A helix that ends in a glycine-rich turn poses a mixed chemical problem for a binding partner. Glycine offers no side chain to grip, and the end of a helix leaves polar backbone groups without their usual partners. At the site considered here, on an XRE family transcriptional regulator from Bacteroidales, these features lay among aliphatic, aromatic and charged side chains. All structures and binding effects described below were inferred by computation rather than observed.

The target sequence was: MTINERFGKIIRILYGGNKSAFASAIGVTPSVVDNITGKRQGNPSFEVIEKVSALAEVNIEWLITGKGEAFDFRSEEERRAQDIRRTSEVEIKLIEMLSTKDDTIRQQAEDIGRLKERINQLERRLEKTAGGANIEHTANAG

The starting design, a minibinder of 65 residues, was: GPSLAQLEARIRDRAERKRDIREFLAGHDVSREEREEYYRTLRYLDEEDEADRREMRRLRRREGR

Backbone model:
């Protein structure tokens, strides 16, 4: 289905085939609509596509790509409720990301602590070795 | 927000759209799938009319009409 045919579907399904009503609804002249849907099969401009996007019932991704559902019949109230839920989901996701970063910081602090203790142990061993040429009985150390 | 006059015009425009859709269905054979799309469109337009009528009632109460 071409983009021109998708314009035709909008007019049929949402406007009962009335091109003038569709043109009026998006704020273009009927000749613009005829150029797209008639014999010329003209390419719609970005301006025309932007004007169609103001129709809440039209999924603009479908108009442009032909993929997905053509129409969205959710009410304005339902769309607003979905936006509120999406905002809440973003807030929850941010809290989860901050918690993950806190866990990472805590783990790094523990790792630093372990490394500092290892350095301290190695420094004590170097001080004993630097104290002279000792012949030690390491074979009996158990 | 829209005025009372704008809301009335929206309801009139949707009445014309619903009439155009019903006339198309009466005069043409359409697939079952397309028929469902037309019925969903008609139901959507009815719901939008009801929402606008609620807003008109709200505006009229605030204006004391």
């Amino acid at each position: 289905m071409t983009i021109n045919e998708r314009f035709g579907k909008i007019i049929r399904i949402l406007y009962g085939g009335n091109k003038s009503a569709f043109a009026s609804a998006i704020g273009v002249t009927p000749s613009v609509v005829d150029n797209i849907t008639g014999k010329r099969q003209g390419n719609p401009s970005f301006e025309v596509i932007e004007k169609v996007s103001a129709l809440a019932e039209v999924n603009i991704e479908w108009l442009i790509t032909g993929k997905g559902e053509a129409f969205d019949f959710r009410s304005e109230e339902e769309r607003r409720a979905q936006d509120i839920r999406r905002t809440s989901e973003v807030e929850i996701k941010l809290i989860e990301m901050l918690s993950t970063k806190d866990d990472t910081i805590r783990q790094q602090a523990e790792d630093i602590g372990r490394l500092k203790e290892r350095i301290n142990q190695l420094e004590r061993r170097l001080e004993k070795t630097a104290g002279g040429a000792n012949i030690e009985h390491t074979a009996n150390a158990g | 927000g829209p005025s009372l006059a704008q809301l009335e015009a929206r309801i009139r425009d949707r009445a014309e759209r619903k009439r155009d859709i019903r006339e198309f269905l009466a005069g043409h054979d359409v697939s079952r799938e397309e028929r469902e799309e037309y019925y969903r469109t008609l139901r959507y337009l009815d719901e939008e009319d009801e929402a606008d009528r609620r807003e008109m009632r709200r505006l009229r109460r605030r204006e004391g009409r």

The binder met the site with two helices. From the first, Arg17 reached target Leu14, Tyr15 and Glu57, while Asp20 and Phe24 faced the turn. From the second, Glu34, Glu37, Tyr38 and Thr41 lay along the target helix between Lys9 and Leu14, and Arg40, Thr41 and Tyr44 gathered around Phe73 in a target loop. Each trial altered the best design available at that point, called the template.

In the first trial, E37L presumably made the binder superior to the template at binding the target. Binder Glu37 had formed a salt bridge with target Lys9 and rested against Ile13. Leucine gave up the salt bridge, kept the contact with Ile13 and reached target Phe71. A hydrocarbon side chain probably suited these nonpolar neighbours well enough to repay the lost ion pair. The variant became the template.

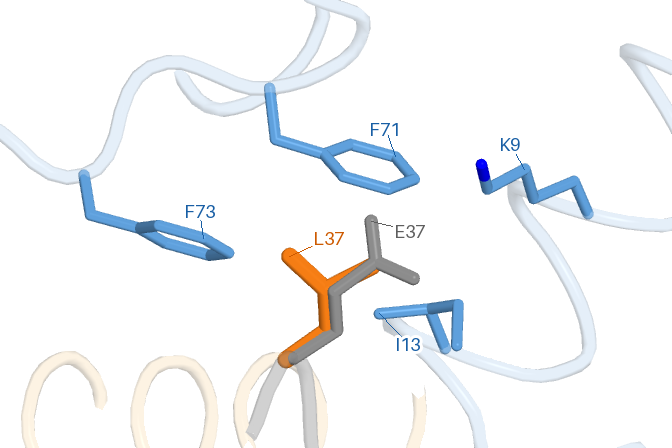
The E37L change near target Lys9, Ile13, Phe71 and Phe73, with the old side chain in gray, the new one in orange and target residues in blue. Each close-up shows one of several predicted models, with close polar atoms joined by dashes; the description keeps to bonds found in a majority of the models.

F24A/Y38Q/R40K was expected to weaken binding greatly. In the template, Phe24 had covered target Gly16, Tyr38 had leaned on target Arg12 and Ile13, and Arg40 had touched target Phe73. The variant could not be placed reliably on the target. Removing two aromatic rings was a plausible cause, although this trial alone could not apportion the loss. The changes were dropped.

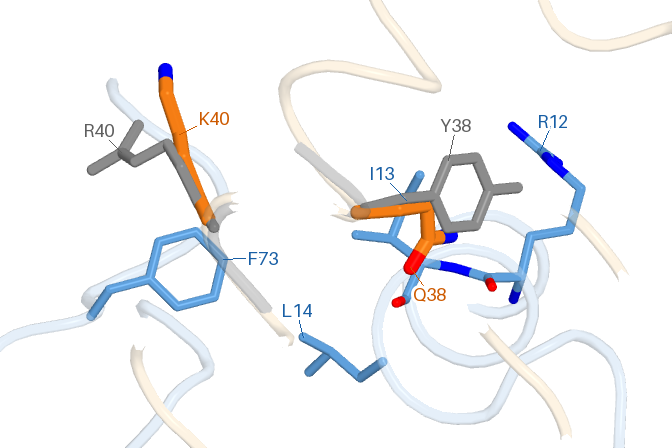
R40K and Y38Q, overlaid on the template's pose, near target Arg12, Ile13, Leu14 and Phe73.

Against the template, the R40K variant roughly tied on predicted affinity. Lysine lay against target Phe73 as arginine had, which suggested that either long, positively charged side chain could serve beside that ring. The template kept Arg40.

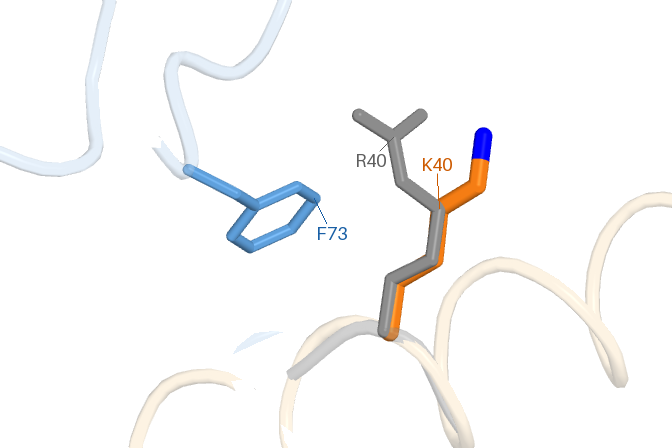
The R40K change beside target Phe73.

With Y38Q alone on the binder, computed binding went sharply down. Tyrosine had spread over target Arg12 and Ile13, whereas the glutamine variant yielded no dependable model of the complex. In this setting the smaller, more flexible amide apparently could not replace the ring. The change was enough by itself to produce a loss like that of the second trial, and it was set aside.

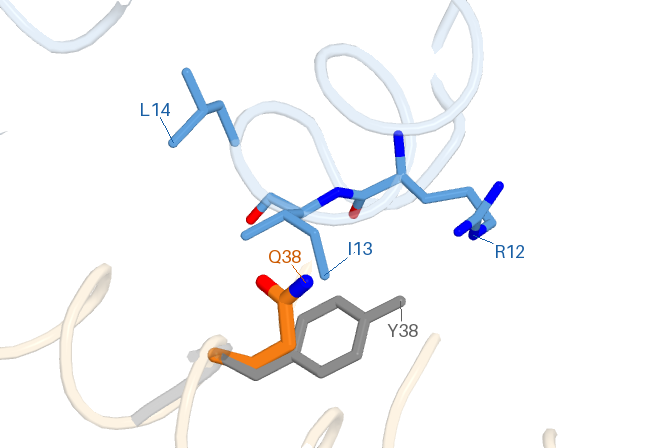
Y38Q, overlaid on the template's pose, near target Arg12, Ile13 and Leu14.

When the binder carried A9Q/E34D/Y38Q, its predicted affinity rose. Binder position 9 had no lasting contact with the target before or after. Asp34 preserved the salt bridge that glutamate had made with target Arg12 and also touched Ile13. Gln38 stayed against target Ile13 and exchanged tyrosine's packing on Arg12 for a hydrogen bond to that residue's backbone. On the first helix, binder Ile21 gained contact with target Leu14, and binder Phe24 with target Arg12 and Gly17.

A glutamine that had been very costly alone thus belonged to a favorable combination. Perhaps the shorter acid at position 34 let the helices settle where the amide could reach the target backbone, but no single change could be credited from this trial. All three entered the template.

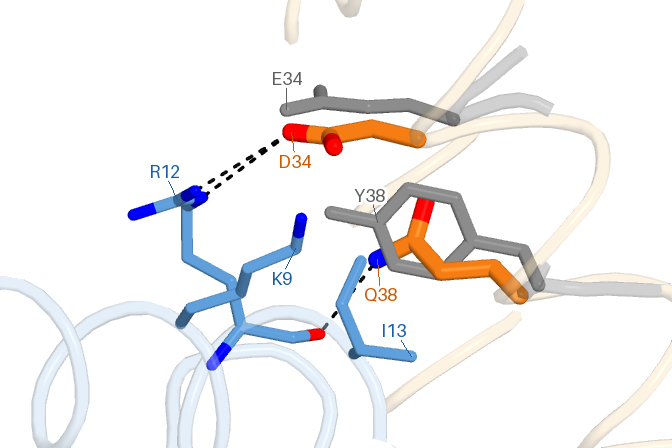
E34D and Y38Q beside target Lys9, Arg12 and Ile13.

L42I presumably left the binder far inferior to the new template in binding. Leu42, on the binder's second helix, had made no persistent contact with the target, and the variant had no well-defined bound position. The contacts did not explain the loss, though a β-branched side chain might have disturbed the binder's own helical packing. Leucine stayed.

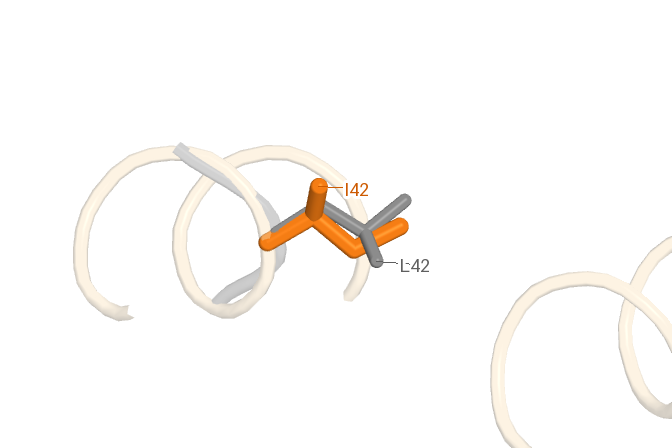
L42I, overlaid on the template's pose, with no target residue close enough to be drawn.

F24R was expected to weaken binding severely. The ring of binder Phe24 had lain across target Arg12, Gly16 and Gly17, and with arginine no trustworthy arrangement emerged. A long cation may have been hard to accommodate against the turn and so near the positive charge of Arg12. The change was discarded.

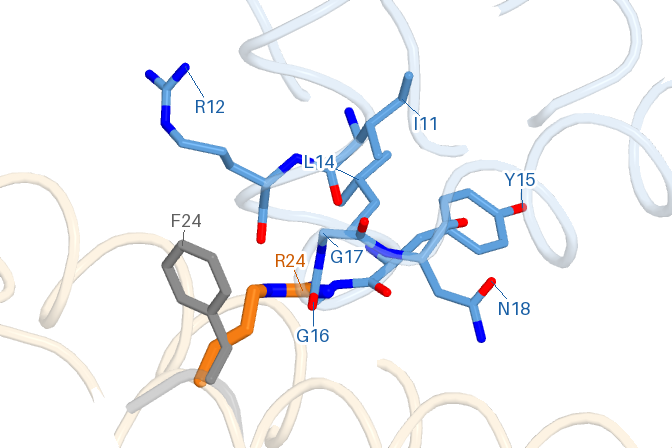
F24R, overlaid on the template's pose, near target residues including Arg12, Gly16, Gly17 and Asn18.

Against the template, the D20A/D34E/Y44E variant lost heavily on predicted affinity. It also sat differently on the target. Binder position 20 left target Asn18 for Phe73, and position 44 lost its contacts with target Glu57 and Phe73. Position 34 left target Arg12 and Ile13 to lie by Arg74, Ser75 and Glu78, hydrogen-bonding to the serine but bringing its own negative charge close to that of Glu78. Because the whole pose had moved, these contacts said little about any one change. None was kept.

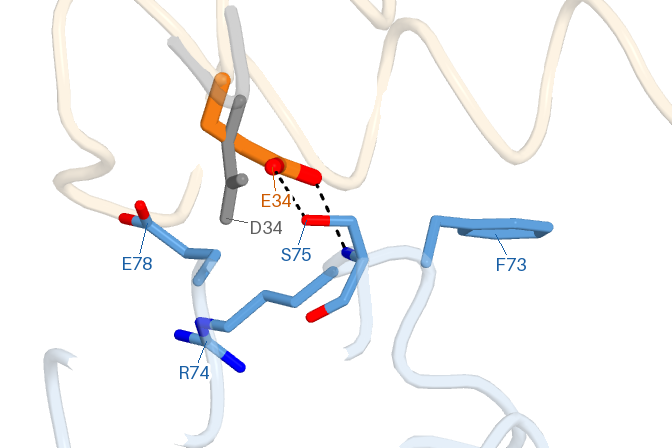
D34E near target Phe73, Arg74, Ser75 and Glu78, with the template overlaid on the variant's pose.

With D34E as the only change, computed binding fell far below that of the template. Binder Asp34 had paired with target Arg12 and touched Ile13, but the glutamate variant could not be positioned with any certainty. The charge was the same, so the added methylene appeared to matter. This variant also restored the pairing of Glu34 with Gln38 seen in the fourth trial, and Gln9 did not rescue it. Since Glu34 had been tolerated beside Tyr38, the likely reading was that Gln38 depended on the shorter acid. Asp34 remained.

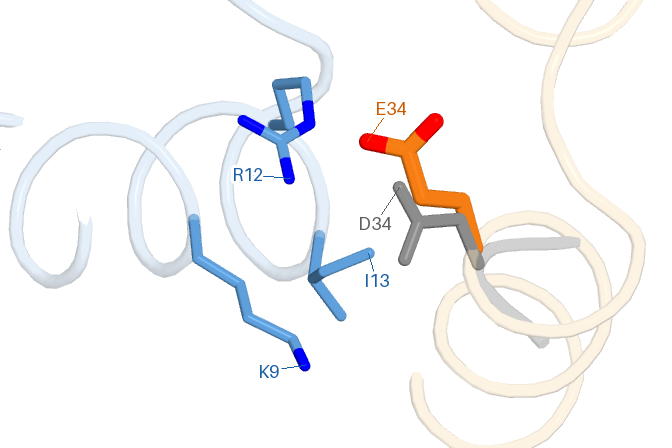
D34E, overlaid on the template's pose, near target Lys9, Arg12 and Ile13.

When the binder carried Y39K/R40K/E47R, its modelled affinity held roughly steady. All three changes lay on the second helix. Position 39 made no regular target contact in either form, Lys40 maintained the contact with target Phe73, and Arg47 added a hydrogen bond to the backbone of Phe73 where glutamate had lacked a partner. The new bond brought no evident net gain, possibly because water competed for the same groups. The template was unchanged.

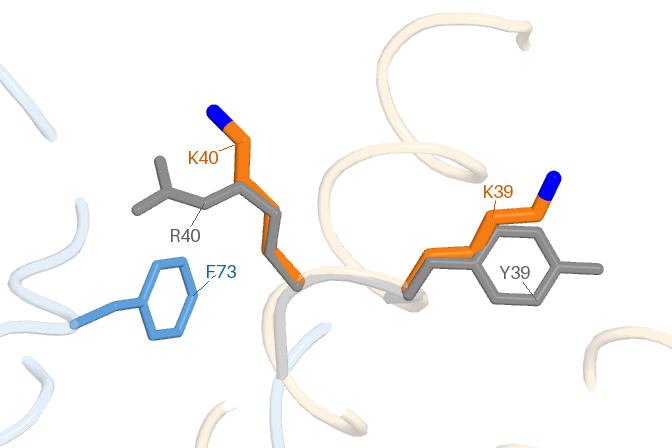
R40K and Y39K shown with target Phe73.

L37V presumably made the binder inferior to the template at holding the target. Valine still touched target Ile13 and Phe71, and both it and binder Thr41 gained contact with Phe73. However, Thr41 lost its hydrogen bond to the backbone of target Ile13, and binder Ile21 lost contact with target Gly16. The shorter, branched side chain may have drawn the binder toward the phenylalanines at the expense of its fit around the helix end. Leu37 was retained.

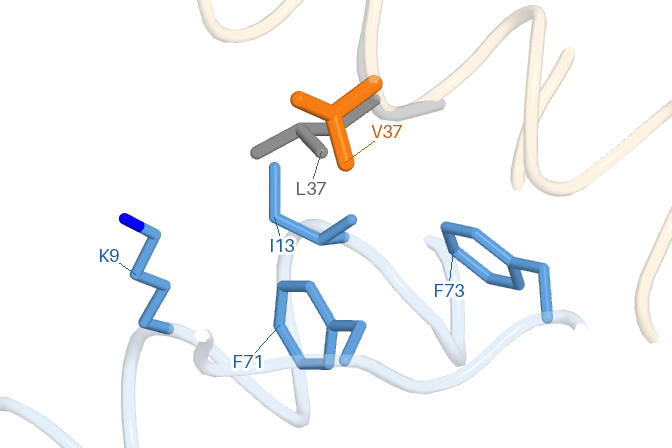
The L37V change among target Lys9, Ile13, Phe71 and Phe73.

S3T/R40K/E47R was expected to leave binding about as it was. Binder position 3, in a loop, did not engage the target as serine or as threonine. Lys40 again stood in for arginine against target Phe73, and Arg47 again bonded to that residue's backbone. The repetition supported the view that this extra bond was worth little, and the changes were not adopted.

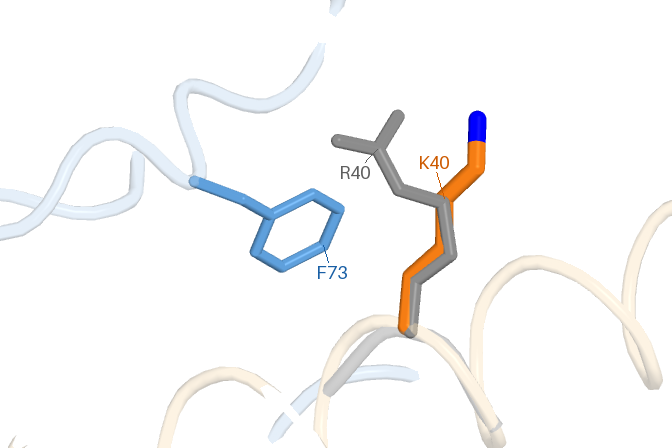
The R40K change next to target Phe73.

Against the template, the R14Y variant lost by a wide margin on predicted affinity. Arg14, on the binder's first helix, had no stable partner on the target, yet with tyrosine there the complex became uncertain. Interface contacts offered no explanation, and arginine was kept.

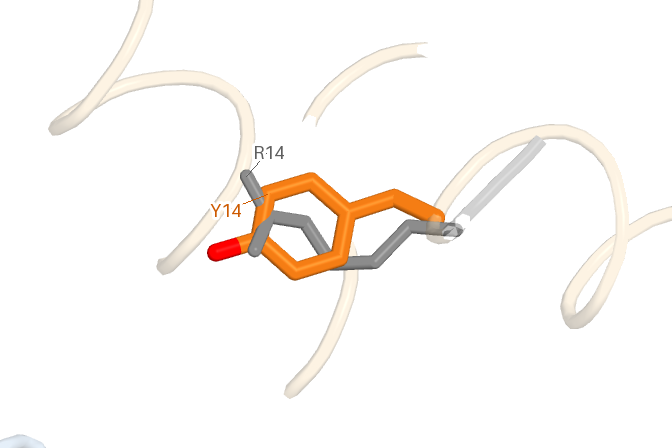
R14Y, overlaid on the template's pose, with no target residue near enough to appear.

With D20Y on the binder, computed binding was essentially flat. Asp20 had touched target Asn18 and hydrogen-bonded to it. Tyrosine lost that bond but lay against both Asn18 and target Ala21, so broader packing seemed to offset the polar interaction. The template kept Asp20.

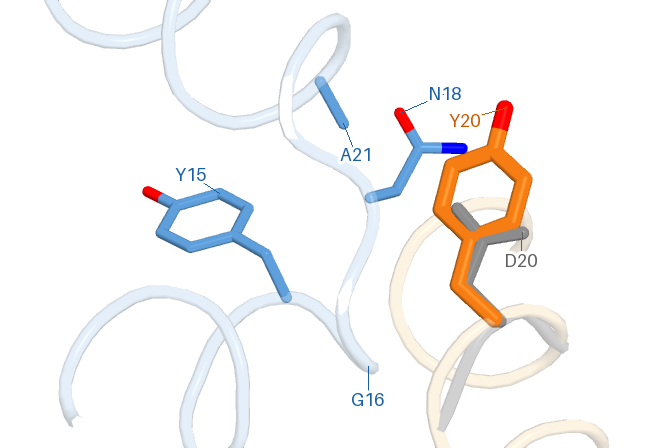
The D20Y change beside target Tyr15, Gly16, Asn18 and Ala21.

When the binder carried R17M, its predicted affinity fell steeply. Arg17 had hydrogen-bonded to the backbone of target Leu14, rested on Tyr15 and formed a salt bridge with Glu57. No reliable complex was obtained with methionine, which could mimic arginine's nonpolar stem but neither its charge nor its hydrogen-bond donors. The guanidinium group was therefore probably important, and Arg17 stayed.

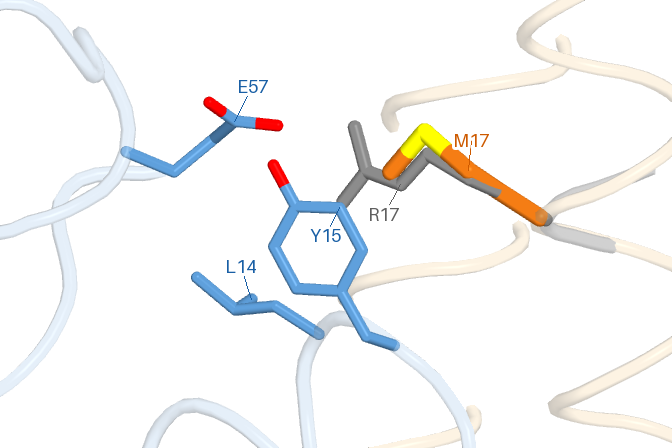
R17M, overlaid on the template's pose, near target Leu14, Tyr15 and Glu57.

F24S presumably left the binder about on par with the template in binding. Serine still touched target Gly16 but gave up the ring's contacts with Arg12 and Gly17. An aromatic group thus seemed dispensable here, and the earlier loss with F24R more likely reflected arginine's charge or length than the missing ring. The change was not carried forward.

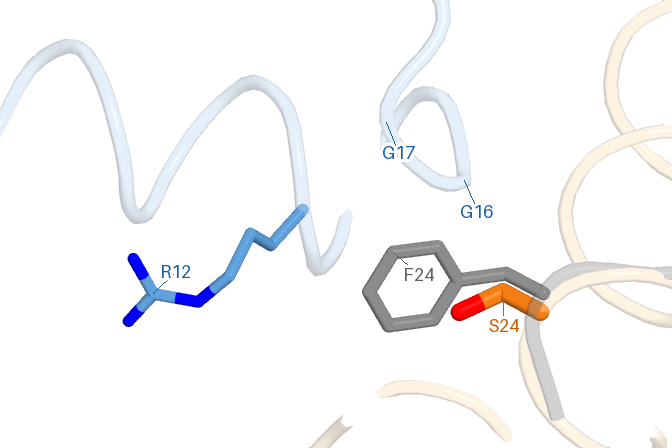
The F24S change beside target Arg12, Gly16 and Gly17.

R17V/D20S/E33F was expected to weaken binding drastically. It replaced the binder arginine that had engaged target Leu14, Tyr15 and Glu57, the aspartate bonded to target Asn18, and a second-helix glutamate that had only grazed target Lys9. The variant's placement was too uncertain to assign new contacts. In view of R17M, the loss of Arg17 was the leading suspect, although the other changes could have contributed. The template stood.

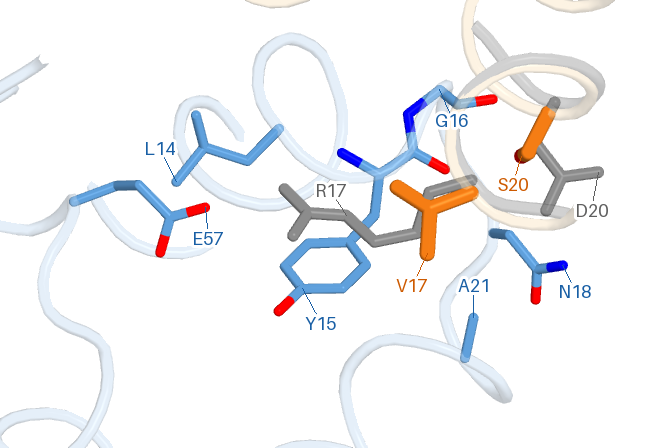
R17V and D20S, overlaid on the template's pose, near target residues including Leu14, Tyr15, Asn18 and Glu57.

The best design overall came from the fifth trial and differed from the start by A9Q/E34D/E37L/Y38Q. It was predicted to bind far better than the starting design, and its interface was modelled with confidence, although binder Glu48 lay near the like charge of target Glu76.

Its sequence was: GPSLAQLEQRIRDRAERKRDIREFLAGHDVSREDRELQYRTLRYLDEEDEADRREMRRLRRREGR

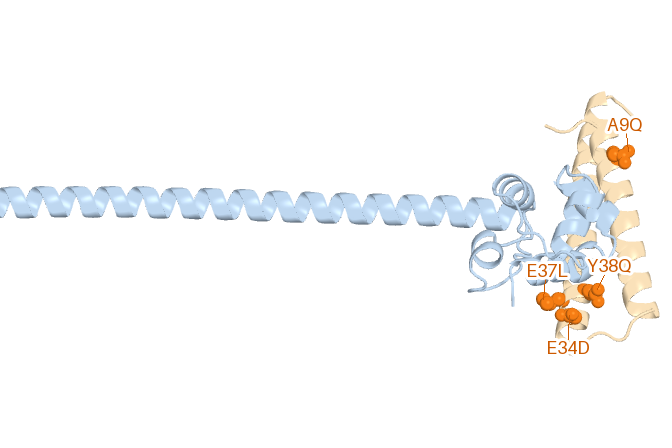
The whole final complex, with the target in pale blue, the binder in pale orange and the side chains that differ from the start as orange spheres.

Taken together, the predictions favored a binder that hydrogen-bonded to the backbone at the end of the target helix, through Arg17, Gln38 and Thr41, while covering the nonpolar surface beside it. They favored arginine at position 17, within reach of target Glu57, and leucine over glutamate or valine at position 37, against target Ile13 and Phe71. Glutamine at position 38 was favored only with the short acid Asp34 facing target Arg12. Binder Thr41 and Tyr44 remained in the interface, but neither was tested alone.

There was more latitude at binder position 20, which accepted aspartate or tyrosine, at 24, which accepted phenylalanine or serine, and at 40, which accepted arginine or lysine. The predictions argued against removing Arg17, placing arginine at 24, or pairing Glu34 with Gln38. They also disfavored R14Y and L42I, so a binder position without steady target contact was not necessarily free to change.